# Minibinder design against a type VI secretion system-associated lipoprotein

The target was a type VI secretion system-associated lipoprotein from Alphaproteobacteria.

Target sequence: MKRRFLFSAPIVLLAAGCGPPPPAAVDLTVKAAADLNRNAAGTPLSVAVRLYGLNARSRFLGADAYALMDKENAVLGDEGTRLEEIVVKPGEIRKLAIVPKPDVRFIGAAVLFQDIDRARWRSIAPIAASGLTRLVLTLGSSQSELEPA

Starting binder sequence: DDIDDIDDEFEERLVIFLQRYNLKIRHIRRRLMEAIARIRRGGDAGAARELRKLLKKLRKALGRFADRLFALIRIYRRRRRRRWRRRRGRRAQ

Computed backbone of the complex, before any changes:
């Protein structure tokens, strides 16, 4: 009979289940209002959304919208990088799976609203260093909010 | 199908391009209006220099964005044309 540590097998399986913590992952749901990004005529428009992986908040929160859009790497420096750039349509629900770099502690969203000077174009949320974080990005006519799901 | 994917990708890139262009122009416009307001309040040589600089930036931005838009459209039309020919069986599926 091949024993193969029969008494060890349950312990090995339990130890395998208690292995190193899983890498960080983010499930993001983007929910856009029907009146998203209206132009001067009142017509809802699609909008570009940039998602950033950030290890610190200060450069992203202090960023000028035009500078971030034009020179994001210079603005963010070593605090973050762009993860994705997507287009969201009025009324759309979009789901994204994000596997950030290990040093990422926040997800930042920058929404390129047409009237950006009057928009709440920026939002941010913390993420766990390991395991799954679930976030919802809610896009109104000229505002964005990023919150835990 | 593959043609729908090419069309969807083009639309997405066009929206991104146009929104980035819009923000660039809004930034120039904001700075132009600020320079004009300073001139109206009594004017200074710095405001006049900033105005001339911003007009050059506007002209340059219009030229560059026009060139990039044509390039984007040309690439899209080429990709769509190639996929359409393959779809009609001129390629091995």
């Amino acid at each position: 009979m091949k024993r193969r540590f029969l008494f060890s097998a349950p312990i090995v399986l339990l130890a395998a289940g208690c292995g190193p913590p899983p890498p960080a992952a983010v499930d993001l749901t983007v929910k856009a209002a029907a009146d998203l990004n209206r132009n001067a005529a009142g017509t809802p428009l699609s909008v570009a959304v940039r998602l950033y992986g950030l290890n610190a908040r200060s450069r992203f929160l202090g960023a000028d919208a035009y500078a971030l859009m034009d020179k994001e790497n210079a603005v963010l420096g070593d605090e973050g990088t762009r993860l994705e750039e997507i287009v969201v349509k009025p009324g759309e629900i979009r789901k994204l799976a994000i596997v950030p770099k290990p040093d990422v502690r926040f997800i930042g969203a920058a929404v390129l609203f047409q009237d950006i000077d009057r928009a709440r174009w920026r939002s941010i949320a913390p993420i766990a260093a390991s395991g799954l974080t679930r976030l919802v990005l809610t896009l109104g006519s000229s505002q964005s909010e990023l919150e835990p799901a | 199908d593959d043609i729908d994917d090419i069309d969807d990708e083009f639309e997405e890139r066009l929206v991104i391009f146009l929104q980035r262009y819009n923000l660039k122009i809004r930034h120039i416009r904001r700075r132009l209006m600020e320079a004009i307001a300073r001139i109206r309040r009594g004017g200074d040589a710095g405001a006049a220099r900033e105005l001339r600089k911003l007009l050059k930036k506007l002209r340059k931005a219009l030229g560059r964005f026009a060139d990039r838009l044509f390039a984007l459209i040309r690439i899209y039309r080429r990709r769509r044309r190639r996929r359409w020919r393959r779809r009609r069986g001129r390629r091995a599926q």

All structures and binding outcomes here were computational predictions, and none was measured.

## Round 1: Gln19→Glu, Leu23→Trp, Arg26→Glu

The modelled interface deteriorated sharply, and no reliable pose emerged. All three positions lay on the binder's first helix. Gln19 had hydrogen-bonded to the target backbone at Ser46 and Ala48, Leu23 had nestled among the target's Tyr66, Met69, Leu112 and Ile116, and Arg26 had paired with its Asp115. A lost hydrogen-bond donor, a bulky ring or a reversed charge could each have been responsible.

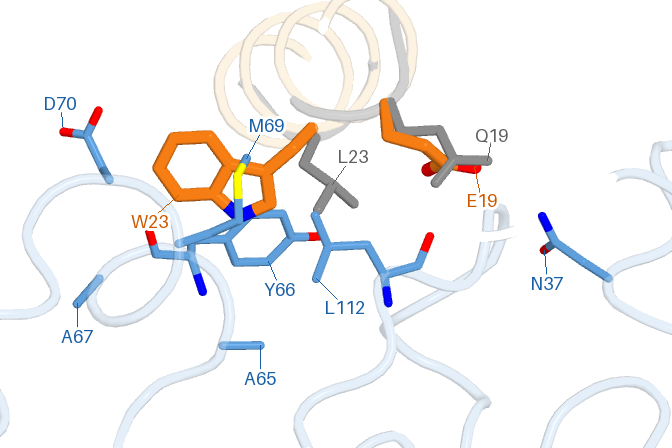
Leu23→Trp and Gln19→Glu overlaid on the earlier pose near target Tyr66, Met69 and Leu112, with old side chains gray, new ones orange and target residues blue. Dashes in these pictures mark polar contacts in a single prediction; the discussion ignores those that don't recur across predictions.

## Round 2: Lys24→His, Arg30→Glu

This pair was predicted to be strongly deleterious. Binder Lys24 and Arg30 had formed salt bridges with target Asp70 and Asp117, respectively. The variant could not be placed confidently, perhaps because histidine is mostly uncharged and glutamate would repel an aspartate.

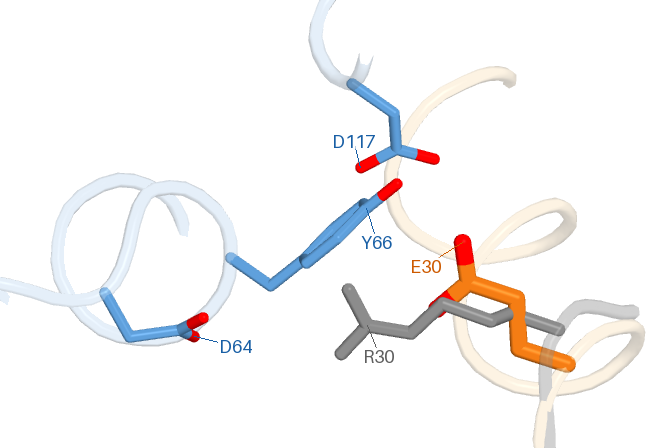
Arg30→Glu with target Asp64, Tyr66 and Asp117.

## Round 3: Ile16→Val, Gln19→His

By the score, this variant was far inferior to the starting design, and its pose was uncertain. Binder Ile16 had rested on the target's strand residues Glu85 and Val87. Valine offered less packing surface, while histidine's rigid ring may have been unable to reproduce the backbone hydrogen bonds of Gln19.

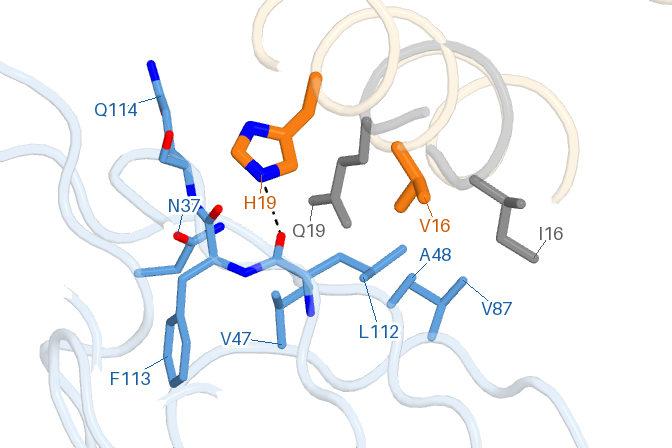
Gln19→His and Ile16→Val near target Val47, Ala48 and Val87.

## Round 4: Gln19→Glu, Arg26→Tyr, Arg30→Asn

These changes caused a steep deterioration in the modelled interface, leaving no dependable pose. The binder gave up the arginines that had paired with target Asp115 and Asp117 and lain against Tyr66. Glutamate at 19 also lacked the amide NH2 with which glutamine can donate hydrogen bonds to a backbone.

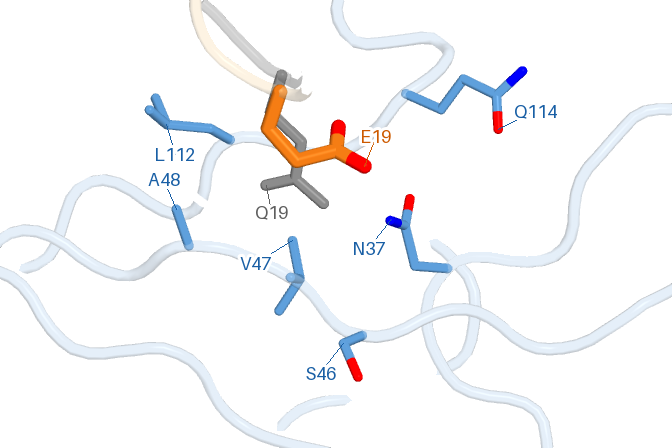
Gln19→Glu with target Ser46, Val47 and Ala48.

## Round 5: Ile16→Asn, Leu23→Met, His27→Met

The result was inferior by the score, with the binder's placement unresolved. Asparagine put a polar group where Ile16 had touched target Val87. Flexible methionines replaced Leu23 and His27, which had both leaned on target Tyr66. Poorer packing was plausible at any of these sites.

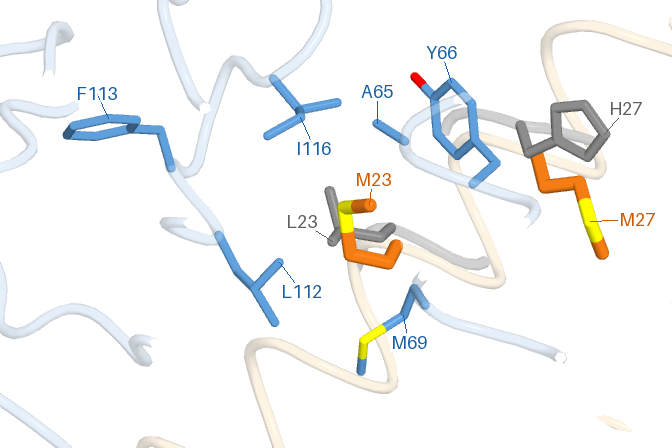
Leu23→Met and His27→Met near target Tyr66, Met69 and Ile116.

## Round 6: Glu12→Leu, Asn22→Ala, Arg30→Pro

A large deleterious effect was predicted, and the model found no convincing pose. Binder Glu12 had hydrogen-bonded to the backbone of target Val87, which a leucine side chain cannot do, whereas Asn22 had only grazed target Gln114. Proline removed the salt bridge to target Asp117 and may also have distorted the binder's helix.

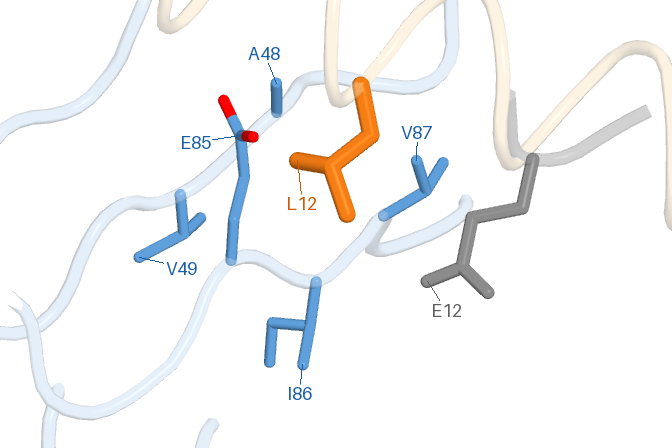
Glu12→Leu, overlaid on the earlier pose, beside target Glu85, Ile86 and Val87.

## Round 7: Glu12→Leu, Ile16→Tyr, Arg26→Phe

The modelled interface deteriorated greatly. With no trustworthy pose, only the old contacts offered clues. Tyrosine may have crowded the target strand at Glu85 and Val87, and phenylalanine could replace neither Arg26's salt bridge to target Asp115 nor its hydrogen bond to the Gln114 backbone.

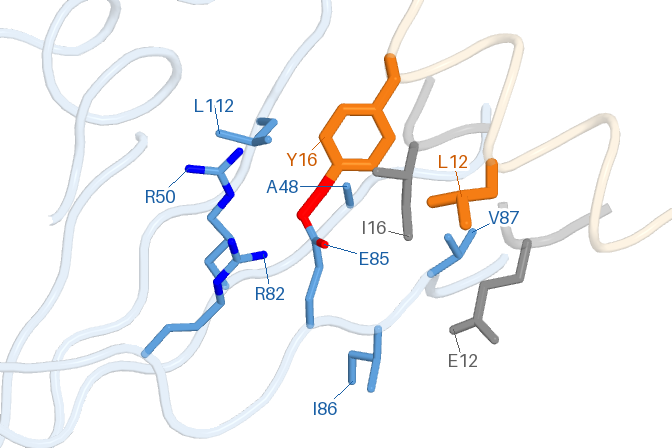
Ile16→Tyr and Glu12→Leu near target Arg50, Glu85 and Val87.

## Round 8: Ile16→Val, Leu23→Gly

Shrinking these two binder residues gave a far inferior design by the score, without a settled pose. Glycine left no side chain to fill the space among target Tyr66, Met69, Leu112 and Ile116, and it tends to destabilize helices. That seemed the larger loss, although valine was never tested alone.

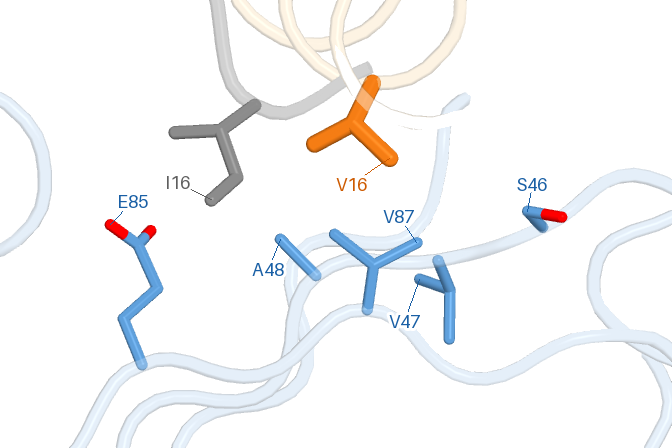
Ile16→Val with target Ala48, Glu85 and Val87.

## Round 9: Glu12→Ala, Leu23→Lys, Arg26→Lys

The combination was predicted to be highly deleterious and yielded no reliable pose. Lysine at binder position 23 would have brought a charge into the hydrophobic patch that leucine had covered, a likely cost. Alanine removed the polar group facing target Val87, while lysine at 26 preserved the positive charge near target Asp115.

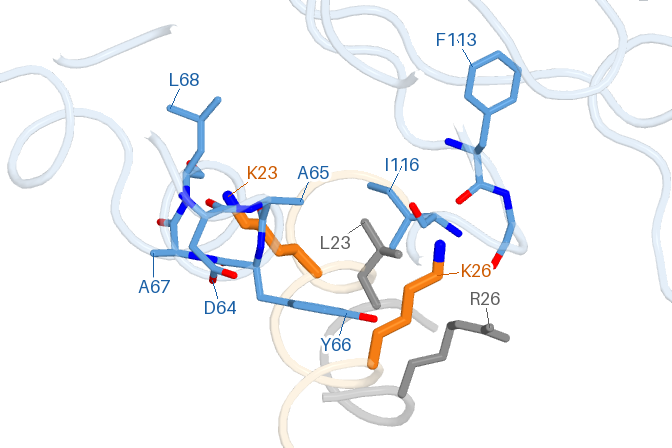
Leu23→Lys and Arg26→Lys, overlaid on the earlier pose, near target Tyr66, Gln114 and Ile116.

## Round 10: Glu12→Asp, Ile16→Leu, Leu23→Arg

Here the modelled interface deteriorated severely, and the binder's position became uncertain. The changes facing target Val87 were chemically conservative. Arginine, however, was long and charged, and probably a poor match for the target's Met69, Leu112 and Ile116.

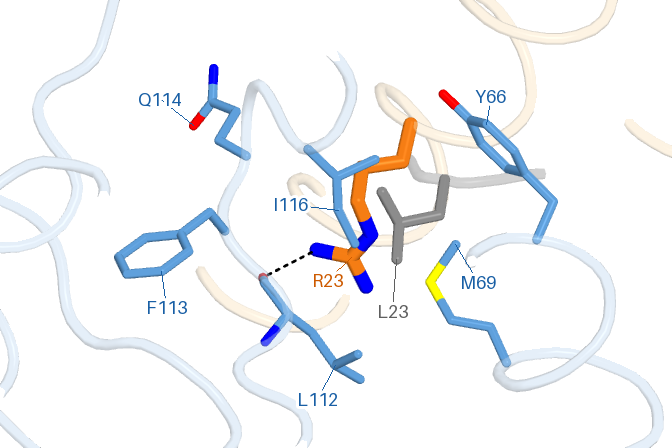
Leu23→Arg with target Tyr66, Met69, Leu112 and Ile116.

## Round 11: Arg20→Phe, Asn22→Ser

This variant was inferior by the score. Binder Arg20 had sat near the like charges of target Arg50 and Arg82; phenylalanine removed that repulsion, kept the contact with Met69 and added packing on Asp70. However, Ser22 made no lasting contact, and binder Arg26 stopped packing against target Tyr66. These losses may have outweighed the gains, and the starting design remained the best design so far.

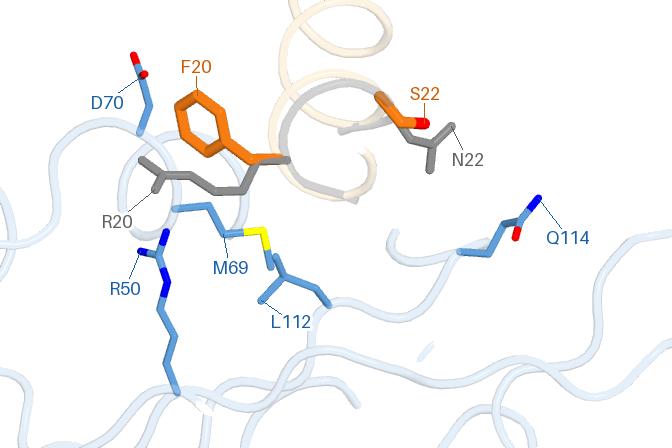
Arg20→Phe and Asn22→Ser near target Arg50, Met69, Asp70 and Gln114.

## Round 12: Gln19→Glu, Leu23→Phe

The prediction was strongly deleterious, with no credible pose. Phenylalanine kept binder position 23 hydrophobic but may have been too broad for the space beside target Tyr66 and Leu112. Equally, glutamate may have disrupted the hydrogen bonds to the target backbone, as every variant carrying Glu19 had fared very poorly.

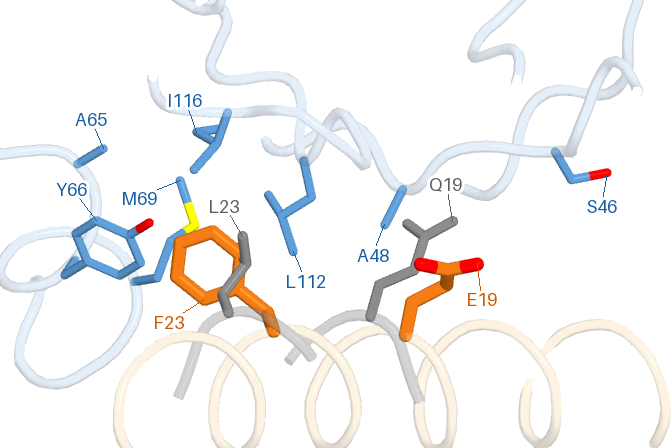
Leu23→Phe and Gln19→Glu near target Ser46, Ala48, Tyr66 and Leu112.

## Round 13: Glu12→Asp, His27→Asn

The modelled interface improved, and both changes were carried forward. Binder Asp12 still packed on target Val87 but lost glutamate's hydrogen bond to its backbone, while Asn27 took over histidine's contact with target Tyr66. These contacts did not explain the gain. Asp12 had also appeared in round 10, which suggested that the other changes there had done the damage.

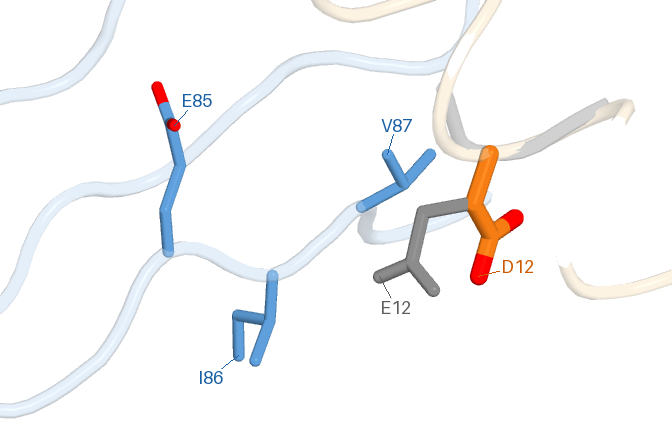
Glu12→Asp beside target Glu85, Ile86 and Val87.

## Round 14: Asp12→Gly, Asn27→Lys

Against the new best design so far, this pair was predicted to be deleterious. Binder Gly12 scarcely reached target Val87. Lys27 stayed against target Tyr66 and formed a salt bridge with Asp70, but binder Lys24 lost its own, so one lysine merely replaced another. New contacts from binder Val15 to target Ser46 and from Asn22 to the Gln114 backbone apparently did not compensate.

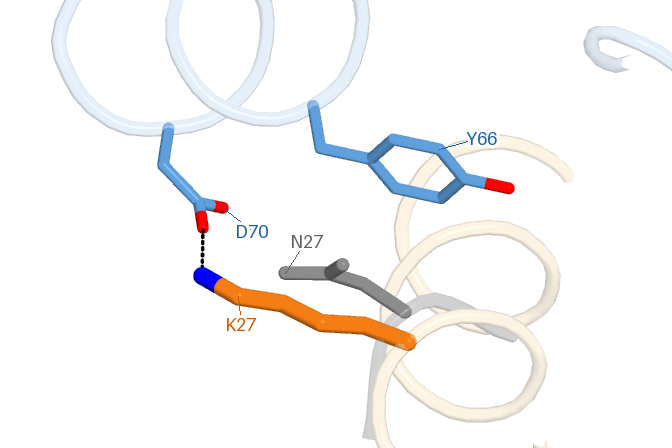
Asn27→Lys with target Tyr66 and Asp70.

## Round 15: Val15→Ile, Arg26→Lys

This design was superior by the score and became the best design so far. Binder Ile15 packed on target Val87 as valine had, possibly more fully with its extra carbon. In the preceding best design, Arg26 had hydrogen-bonded to target Tyr66 and paired with Asp115 and Asp117. Lysine retained only the Asp117 salt bridge and the packing on Tyr66, so the larger polar network appeared dispensable, though neither change could be credited alone.

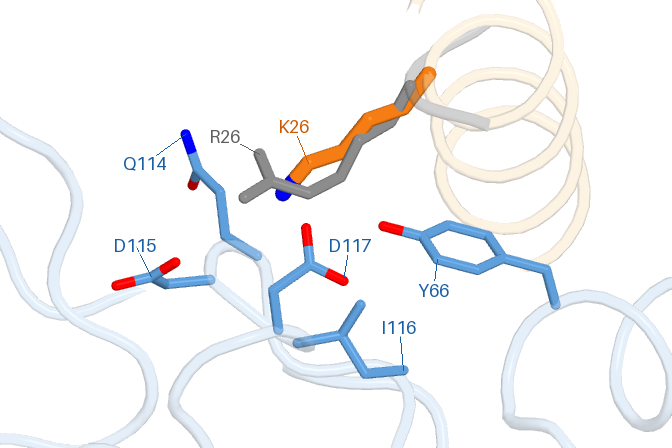
Arg26→Lys with target Tyr66, Asp115 and Asp117.

## Round 16: Asn22→Tyr, Arg29→Phe, Arg30→Gln

Together these changes were predicted to be beneficial, and all were kept. Binder Tyr22 packed against the target's loop residue Gln114, where asparagine had made no stable contact. Gln30 exchanged arginine's packing and salt bridge for hydrogen bonds to target Tyr66 and Asp117. Position 29 made no persistent contact before or after.

Elsewhere, binder Gln19 gained packing on target Leu112 and Lys24 on Asp70, while Leu23 lost its contact with Met69 and Lys26 with Tyr66. The added aromatic surface and new hydrogen bonds were both plausible sources of the gain.

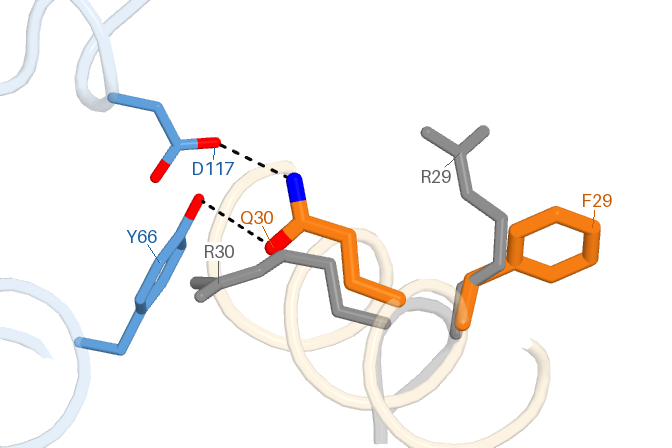
Arg30→Gln and Arg29→Phe with target Tyr66 and Asp117.

## Round 17: Ile15→Phe, Leu23→Gln, Asn27→His

The modelled interface deteriorated relative to the best design so far. Binder Phe15 reached target Ser46 and Val47 as well as Val87, and His27 remained on Tyr66. Gln23 touched Met69 and Ile116 and hydrogen-bonded to the backbone of Phe113 and Gln114, but gave up leucine's packing on Tyr66 and Leu112.

Binder Arg20 gained a hydrogen bond to the target's Met69 backbone, yet Gln19 lost its hold on Ser46, Val47 and Ala48. Phe15 may have displaced it, and the new contacts seemed a poor exchange.

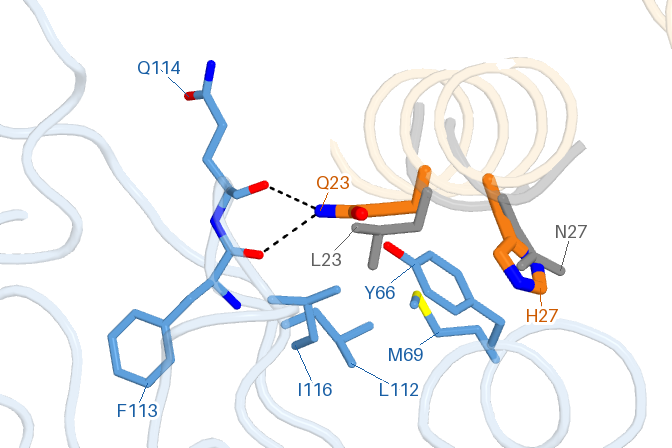
Leu23→Gln and Asn27→His near target Tyr66, Leu112, Phe113 and Gln114.

## Round 18: Arg20→Met, Lys26→Glu

By the score, this variant was far inferior. Binder Lys26 had hydrogen-bonded to the target's Gln114 backbone and paired with Asp117; glutamate lost both interactions and put a like charge beside that aspartate. Met20 relieved the repulsion from target Arg50, but lost arginine's hydrogen bond to the Asp70 backbone and only brushed the surface. The charge reversal was the likelier cause, though it was not isolated.

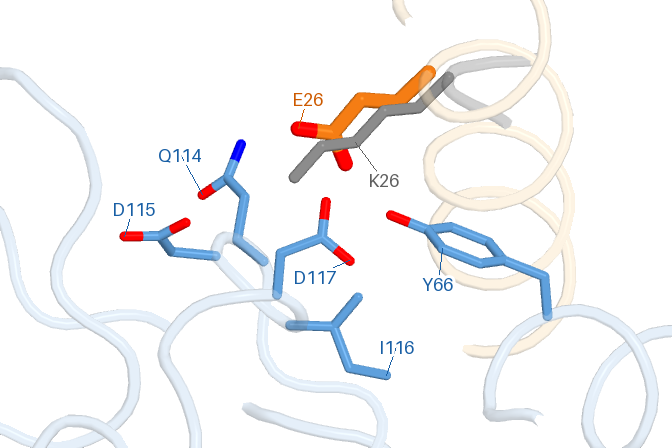
Lys26→Glu with target Gln114, Asp115 and Asp117.

## Final design

The best design overall came from round 16 and carried Glu12→Asp, Val15→Ile, Asn22→Tyr, Arg26→Lys, His27→Asn, Arg29→Phe and Arg30→Gln. It was far superior to the starting design by the score, and its interface was predicted with confidence.

Final binder sequence: DDIDDIDDEFEDRLIIFLQRYYLKIKNIFQRLMEAIARIRRGGDAGAARELRKLLKKLRKALGRFADRLFALIRIYRRRRRRRWRRRRGRRAQ

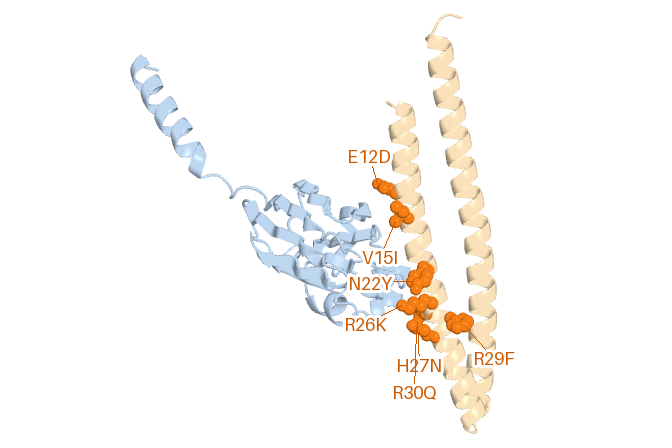
The whole final complex, with the target pale blue, the binder pale orange and side chains that differ from the start as orange spheres.

## What the predictions favored

The predictions favored one binder helix running from the target's Val87 strand to Tyr66 and Asp117. At its center, Gln19 supplied an amide for the target backbone at Ser46 and Ala48, and Leu23 supplied a medium-sized aliphatic side chain for Tyr66, Leu112 and Ile116. Every variant that replaced either fared worse, although always alongside other changes.

Near target Val87, the preferred binder residues were a short Asp12 and branched, hydrophobic Ile15 and Ile16. The target's Asp70 and Asp117 suited positive side chains at binder positions 24 and 26, and Arg20 fared better than its hydrophobic replacements despite nearby target Arg50. Aromatic Tyr22 covered target Gln114, Asn27 rested on Tyr66, and Gln30 hydrogen-bonded to Tyr66 and Asp117 without needing a charge.

The predictions disfavored designs with glutamate at binder positions 19, 26 or 30, charged or aromatic residues at 23, and glycine or proline in the contacting helix. They also argued against adding contacts at the expense of those made by Gln19 and Leu23.